# Shaping a minibinder against beta-hydroxyacyl-ACP dehydratase

Our target is beta-hydroxyacyl-ACP dehydratase from Actinomycetes.

Here is its sequence: MRLEHAELRALLPHRYPMLLLDRVEAVEPGVSLEAVKTVTGCEPCYRGIAEGEPADRYAYPASLLIESFGQGAAVLWLLSRRPGTAGLPMFTAARECVLLRPAYPGDVIRHRVRLDQVVDGAAFASGSSWIGDDKVAEFGSMMAVVRPVDAIARAS

And here is the starting minibinder: MENIVEELKKSMEYLMEIIIEFIPDMGGKGLEFISLEVDALFDIYISMLKDFSGDDDEELEEVYEEFEEQREELHEHLDEKIEKNKKKKK

Every structure and every change in binding that follows is a computational prediction, unconfirmed by measurement.

## The contact faces of the two helices

Our first mutant carries E21Q and F33M. The binder's E21, on helix 1, forms a salt bridge with target R47, while F33, on helix 2, rests against target P13, H14, L88, M90 and V149. With these replacements, the binder is predicted to bind much like the starting design, which remains our template, the best design so far.

Q21 hydrogen-bonds to target R47, and M33 keeps the ring's partners except V149. Each new side chain seems to preserve enough of the old chemistry.

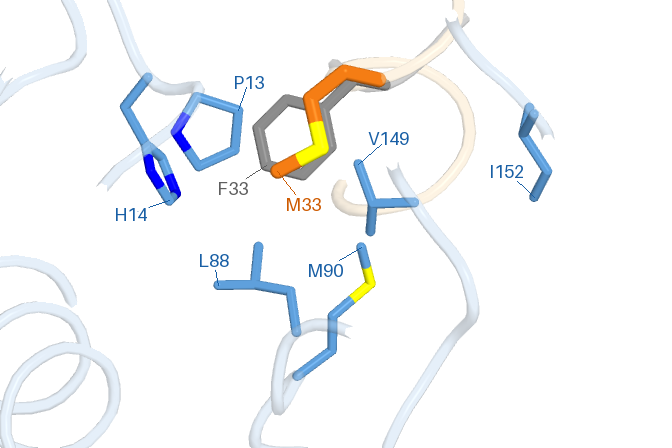
F33M beside target P13, H14, L88 and M90, with the old side chain gray, the new one orange and the target's residues blue. In every panel, a dashed line is a polar contact in that particular model; the text counts only contacts that most of the models share.

Now take E7G with L36M. In helix 1, E7 touches target A62, and in helix 2, L36 lies against target M90. The model reports essentially unaltered binding, so we keep the template.

G7 has no lasting contact, and M36 only grazes target M90 and R147. That suggests neither original contact contributes much.

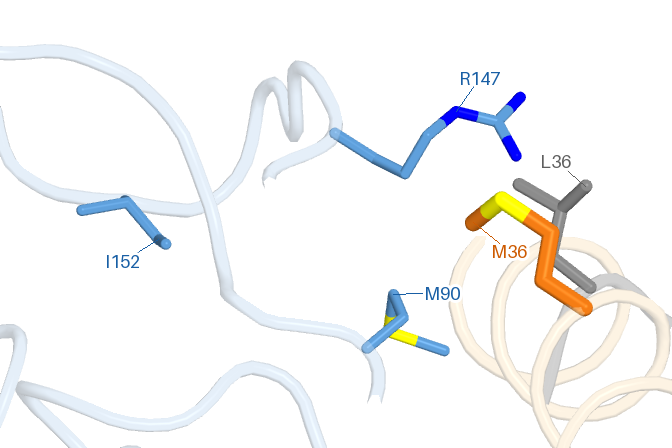
L36M near target M90, R147 and I152.

This mutant combines S11R, F22W and I44V. The binder's S11 hydrogen-bonds with target A62 and S63, F22 meets target Y16, P17 and P44, and I44 lies along target F91, T92 and A93. With these replacements, the modelled association deteriorates, and we leave them behind.

The binder cannot be placed reliably, so we have no new contacts to read. Arginine and tryptophan might crowd their sites, and valine might underfill its own, but we cannot separate these effects.

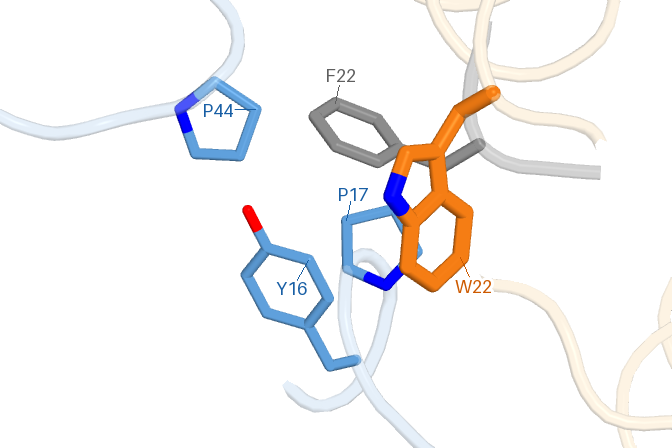
F22W laid onto the template's pose, with target Y16, P17 and P44.

Consider L15N with D43Y. On helix 1, L15 contacts target M18, and on helix 2, D43 leans on target T92. In this case, predicted affinity decreases, and the template stands.

Again the binder's position is uncertain. Asparagine may be too polar a partner for the target's methionine, though the bulky tyrosine could equally be responsible.

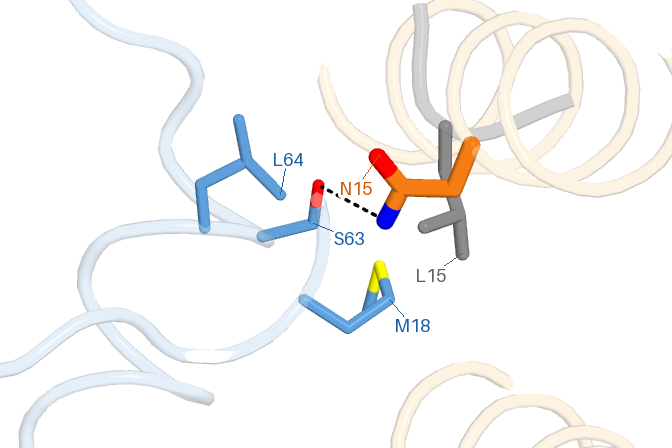
L15N near target M18, S63 and L64.

## The strand around target T92 and the loop around target P17

Here is a single replacement, I44L, which moves a branch in the helix 2 side chain lying on target F91, T92 and A93. Provided leucine is present, the binder's hold is expected to tighten. This mutant becomes the template.

L44 reaches target A94 and M142 as well as T92 and A93, and its backbone hydrogen-bonds to that of target T92. Branching farther from the backbone probably lets the helix settle more snugly against the strand.

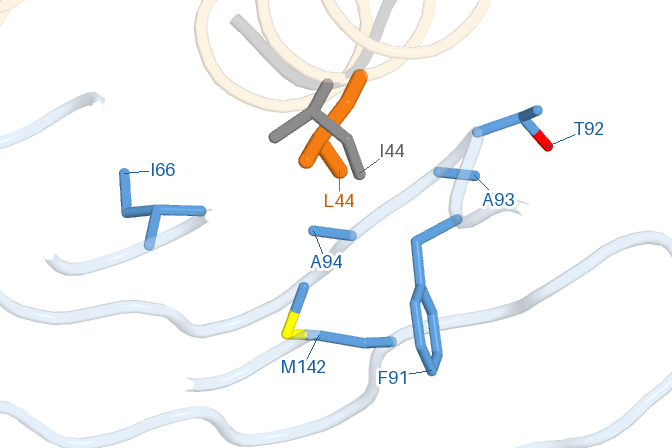
I44L among target F91, T92, A93, A94 and M142.

Onto that template go Y14F, F22N and L36R. The binder's Y14 hydrogen-bonds to target R57 and touches P61, F22 covers target Y16, P17, P44 and R47, and L36 skims target M90 and I152. Carrying these replacements, the binder is predicted to bind worse than the template, so they are dropped.

No dependable arrangement emerges. Losing the aromatic ring against the target's prolines is a plausible cause, but this mutant does not isolate it.

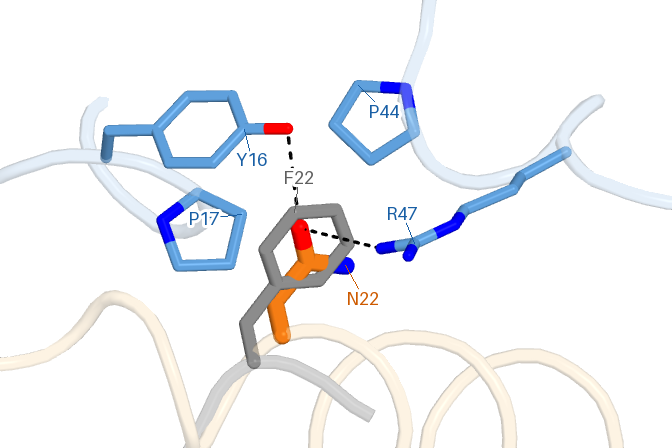
F22N with target Y16, P17, P44 and R47.

## Around target S63 and target M90

We return to helix 1 for E7Q. In the current template, E7 has no persistent partner on the target. As for binding, this mutant is predicted to behave about like the template, which we retain.

Q7 brushes target A62 and L99, and the binder's M1 now touches target P102. Charge at position 7 appears to matter little here.

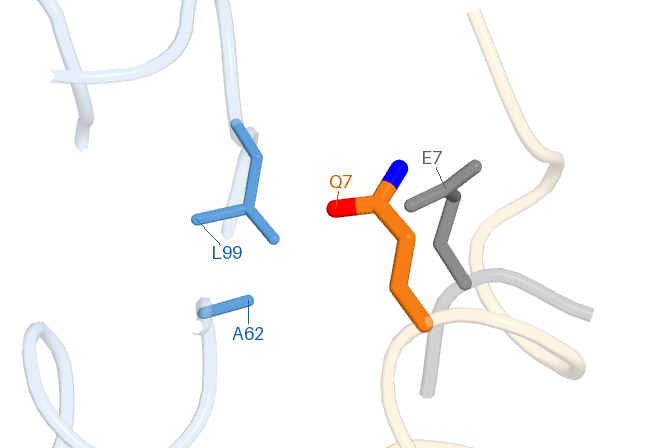
E7Q near target A62 and L99.

F33Y adds a hydroxyl to the binder ring that sits against target P13, H14, L88 and M90. The calculation gives impaired binding, and phenylalanine stays.

Y33 keeps target P13 and M90 and picks up I152, but loses H14 and L88. Since methionine was tolerated here, the likely trouble is fitting a polar hydroxyl into a largely nonpolar site.

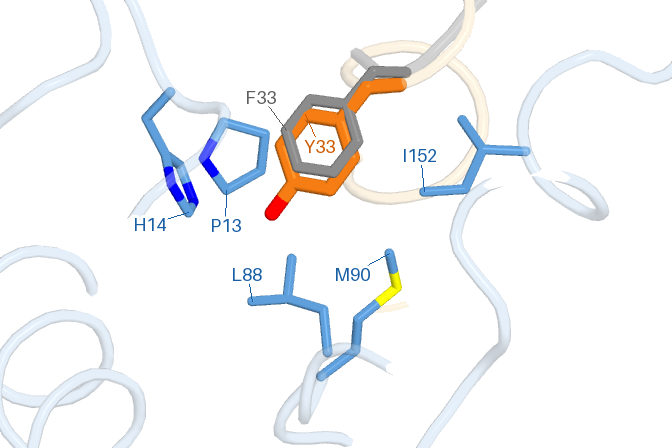
F33Y among target P13, H14, L88, M90 and I152.

What about S11L? The binder's serine nestles against target A62 and S63, hydrogen-bonding to their backbone. With leucine there, the computed association seems to hold, and the template is unchanged.

L11 rests on target S63 without those hydrogen bonds. Perhaps nonpolar contact makes up for them, or perhaps they are worth little more than bonds to water.

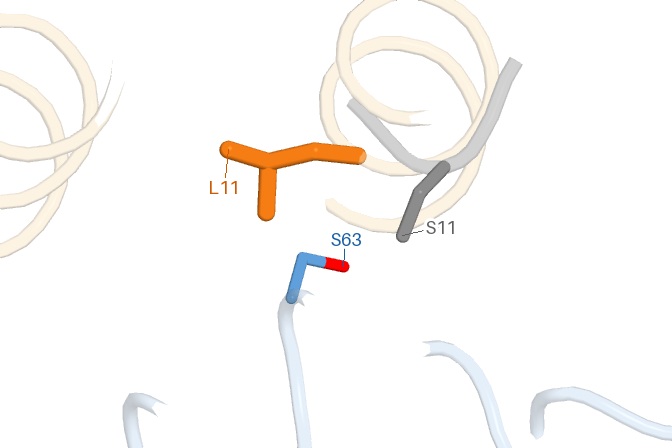
S11L beside target S63, with the old binder laid onto the new pose.

## Nonpolar side chains in the middle of the helices

L44Q puts an amide where the binder's leucine meets target T92, A93, A94 and M142. In that event, predicted affinity falls steeply, and we keep leucine.

The model finds no trustworthy placement for this mutant. Glutamine is close to leucine in size, so polarity is the likely problem: burying an amide strips away its water, and this patch may offer little in return.

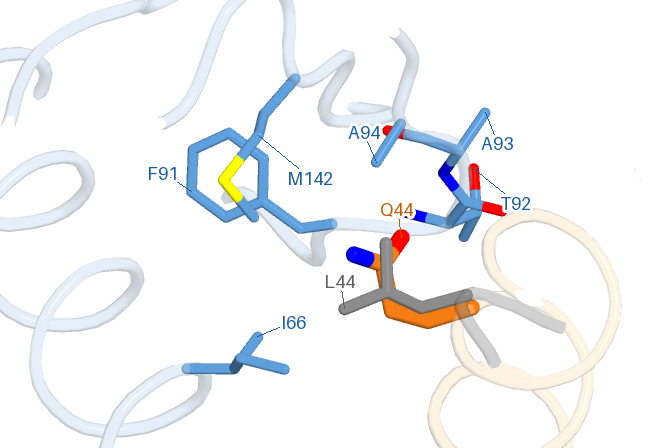
L44Q laid onto the template's pose, with target T92, A93, A94 and M142.

Over on helix 1, I18G removes the side chain that contacts target P17 and C45. Once glycine is present, the binder's hold is expected to loosen greatly, so isoleucine stays.

The bound arrangement is again unresolved. Glycine probably leaves a gap at the interface, and its flexibility may also destabilize the helix.

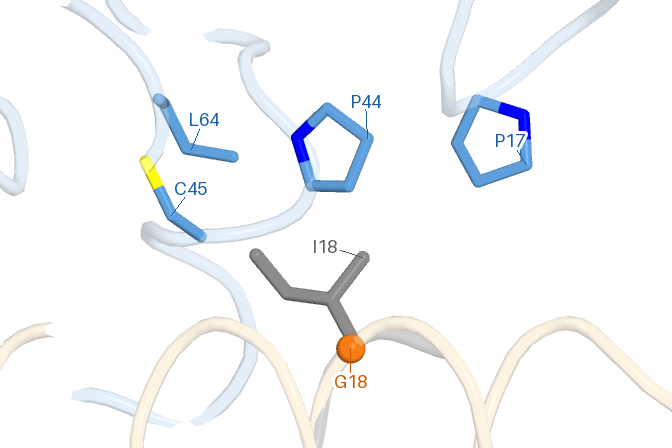
I18G laid onto the template's pose, with target P17, P44, C45 and L64.

## The binder's N-terminus and the region around target P61

Now we have M1E, Y14P and Y45Q together. The binder's M1 has no stable contact, Y14 hydrogen-bonds to target R57 and touches P61, and Y45 hydrogen-bonds to the backbone of target S63. Carrying all three, the binder is predicted to bind far better, and it becomes our template.

P14 sits against target C45 and P61, and Q45 hydrogen-bonds to target S63. At the N-terminus, E1 meets target V98, E2 forms a backbone hydrogen bond with target L99, and E7 also contacts that leucine. Proline usually disturbs a helix, but shedding two bulky rings may let the binder reseat and engage its terminus. We cannot credit any one replacement.

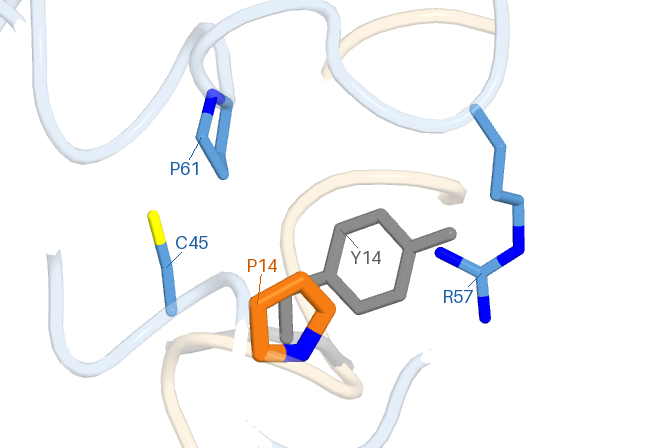
Y14P with target C45, R57 and P61.

The next mutant pairs S11W with D51Y. The binder's S11 hydrogen-bonds to the backbone of target A62 and S63, while D51, on helix 2, lies against target R95 and hydrogen-bonds to the backbone of E96. For this pair, the prediction is looser binding, and neither is kept.

Both rings find contacts, W11 with target A62, S63 and L99, and Y51 with target R95 and E96. But the old side-chain hydrogen bonds vanish, and the binder's E1 and E2 let go of target V98 and L99. Tryptophan may displace the terminus, or losing the aspartate may be the larger cost.

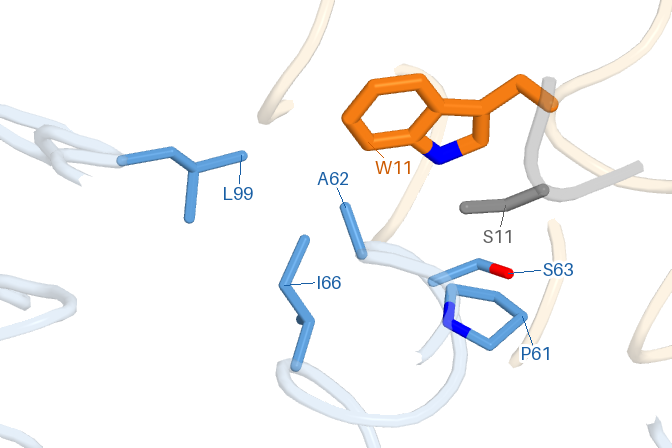
S11W among target P61, A62, S63, I66 and L99.

## Beside target Y16

Look now at D25L, on helix 1, with V38I, on helix 2. Neither original residue makes sustained contact with the target. The model returns improved binding, and both replacements enter the template.

L25 now lies on target Y16, while I38 still has no regular partner. Nearby, the binder's F22 shifts from target P44 and R47 to R15 and M18. Leucine plausibly extends the nonpolar face, though isoleucine could be helping within the binder.

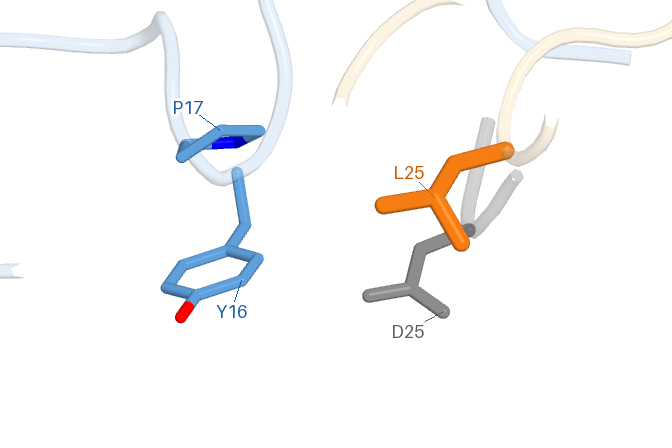
D25L beside target Y16 and P17.

## Between target I66 and target L99

Here we combine L8V and M48I. On helix 1, L8 lightly touches target S63 and I66, and on helix 2, M48 fits against target I66, A94 and C97. With these replacements, the predicted association weakens, so the template stays.

V8 makes only glancing contacts, and I48 no longer reaches target C97. Methionine's length may matter, and both new residues branch close to the backbone, which helices tend to disfavor.

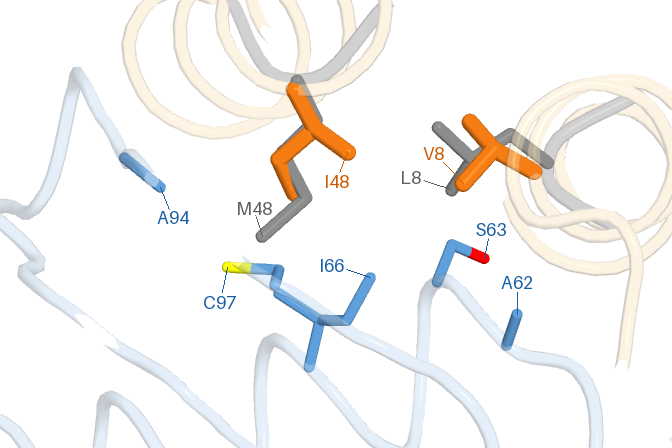
M48I and L8V with target A62, S63, I66, A94 and C97.

Another mutant joins E2D to M48F. The binder's E2 pairs its backbone with target L99, and M48 again starts against target I66, A94 and C97. Given these changes, affinity is expected to decrease, and we adopt neither.

F48 keeps methionine's partners and adds target L99, but the binder's D2, I4 and E7 all come away from that leucine. The ring may compete with the N-terminus for it, or the shorter aspartate may loosen the terminus itself.

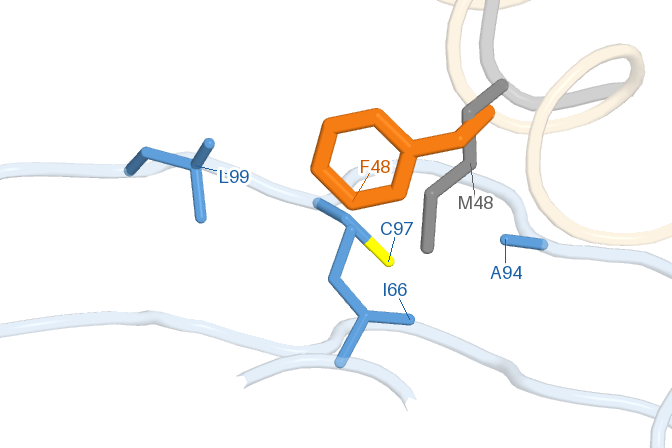
M48F among target I66, A94, C97 and L99.

## The charges at target E67 and R154

Take S11G, K29D and E37K together. The binder's S11 hydrogen-bonds to target A62 and S63, K29 just reaches target R154, and E37 touches target M90 while sitting near the like-charged E67. With all three in place, the binder's grip is predicted to stay about the same, and the template stands.

D29 forms a salt bridge with target R154, and K37 with target E67, while G11 loses serine's hydrogen bonds. Gains and losses may cancel, or the salt bridges may add little in water.

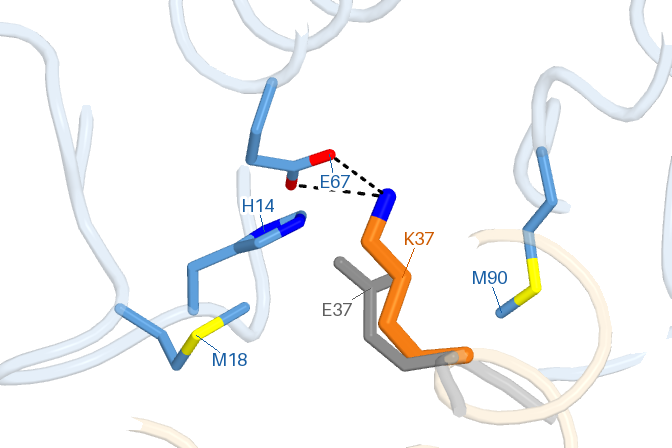
E37K with target H14, M18, E67 and M90.

K29L removes the charge from that same helix 2 lysine at the fringe of target R154. Carrying leucine, the binder is predicted to bind like the template, which we keep.

L29 only grazes target I152. With lysine, aspartate and leucine all tolerated, this position looks peripheral.

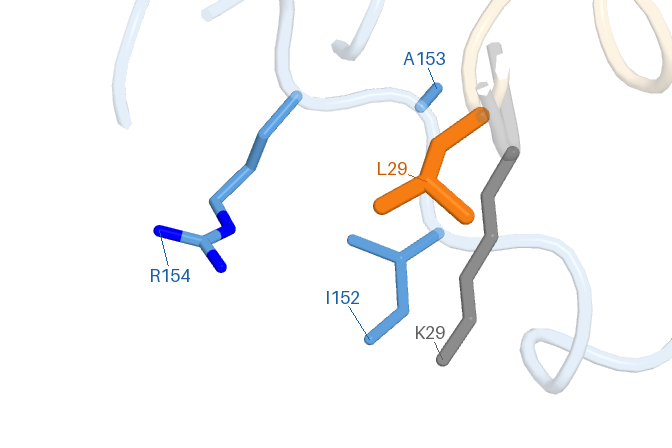
K29L near target I152, A153 and R154.

## The whole interface

The best design carries M1E, Y14P, D25L, V38I, I44L and Y45Q. It is predicted to bind far better than the starting design, and its interface is modelled with confidence.

Here is its sequence: EENIVEELKKSMEPLMEIIIEFIPLMGGKGLEFISLEIDALFDLQISMLKDFSGDDDEELEEVYEEFEEQREELHEHLDEKIEKNKKKKK

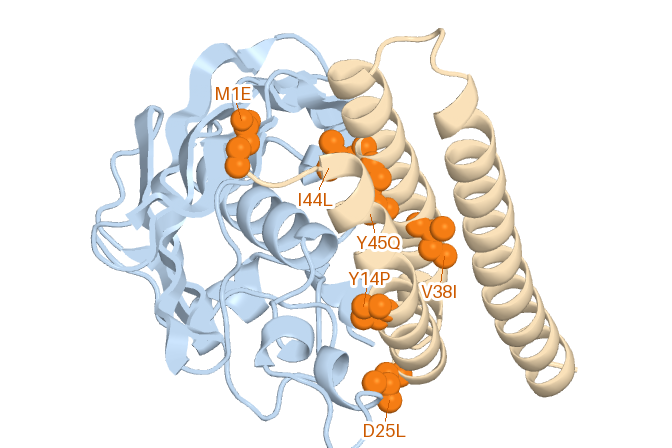
The whole final complex, with the target pale blue, the binder pale orange and the side chains that differ from the start as orange spheres.

So what does this target want? The predictions favor nonpolar anchors on both binder helices: leucine at 44 against target T92 to A94 and M142, isoleucine at 18 against target P17 and C45, and phenylalanine, or perhaps methionine, at 33 against target L88 and M90.

From combined replacements, and so less certainly, they favor the binder's F22, L25 and M48 for packing, D51 for its hydrogen bond, and P14 and Q45 together with an N-terminus lying along target V98 and L99. Binder positions 7 and 29 appear permissive, and 11 accepts serine, leucine or glycine.

They disfavor an amide at 44, glycine at 18 and tyrosine at 33, and they suggest caution with very large residues at 11 or substitutes for methionine at 48. Added salt bridges bring no clear predicted gain, so the first priority is well-fitted nonpolar side chains that leave room for hydrogen bonds to the target's backbone.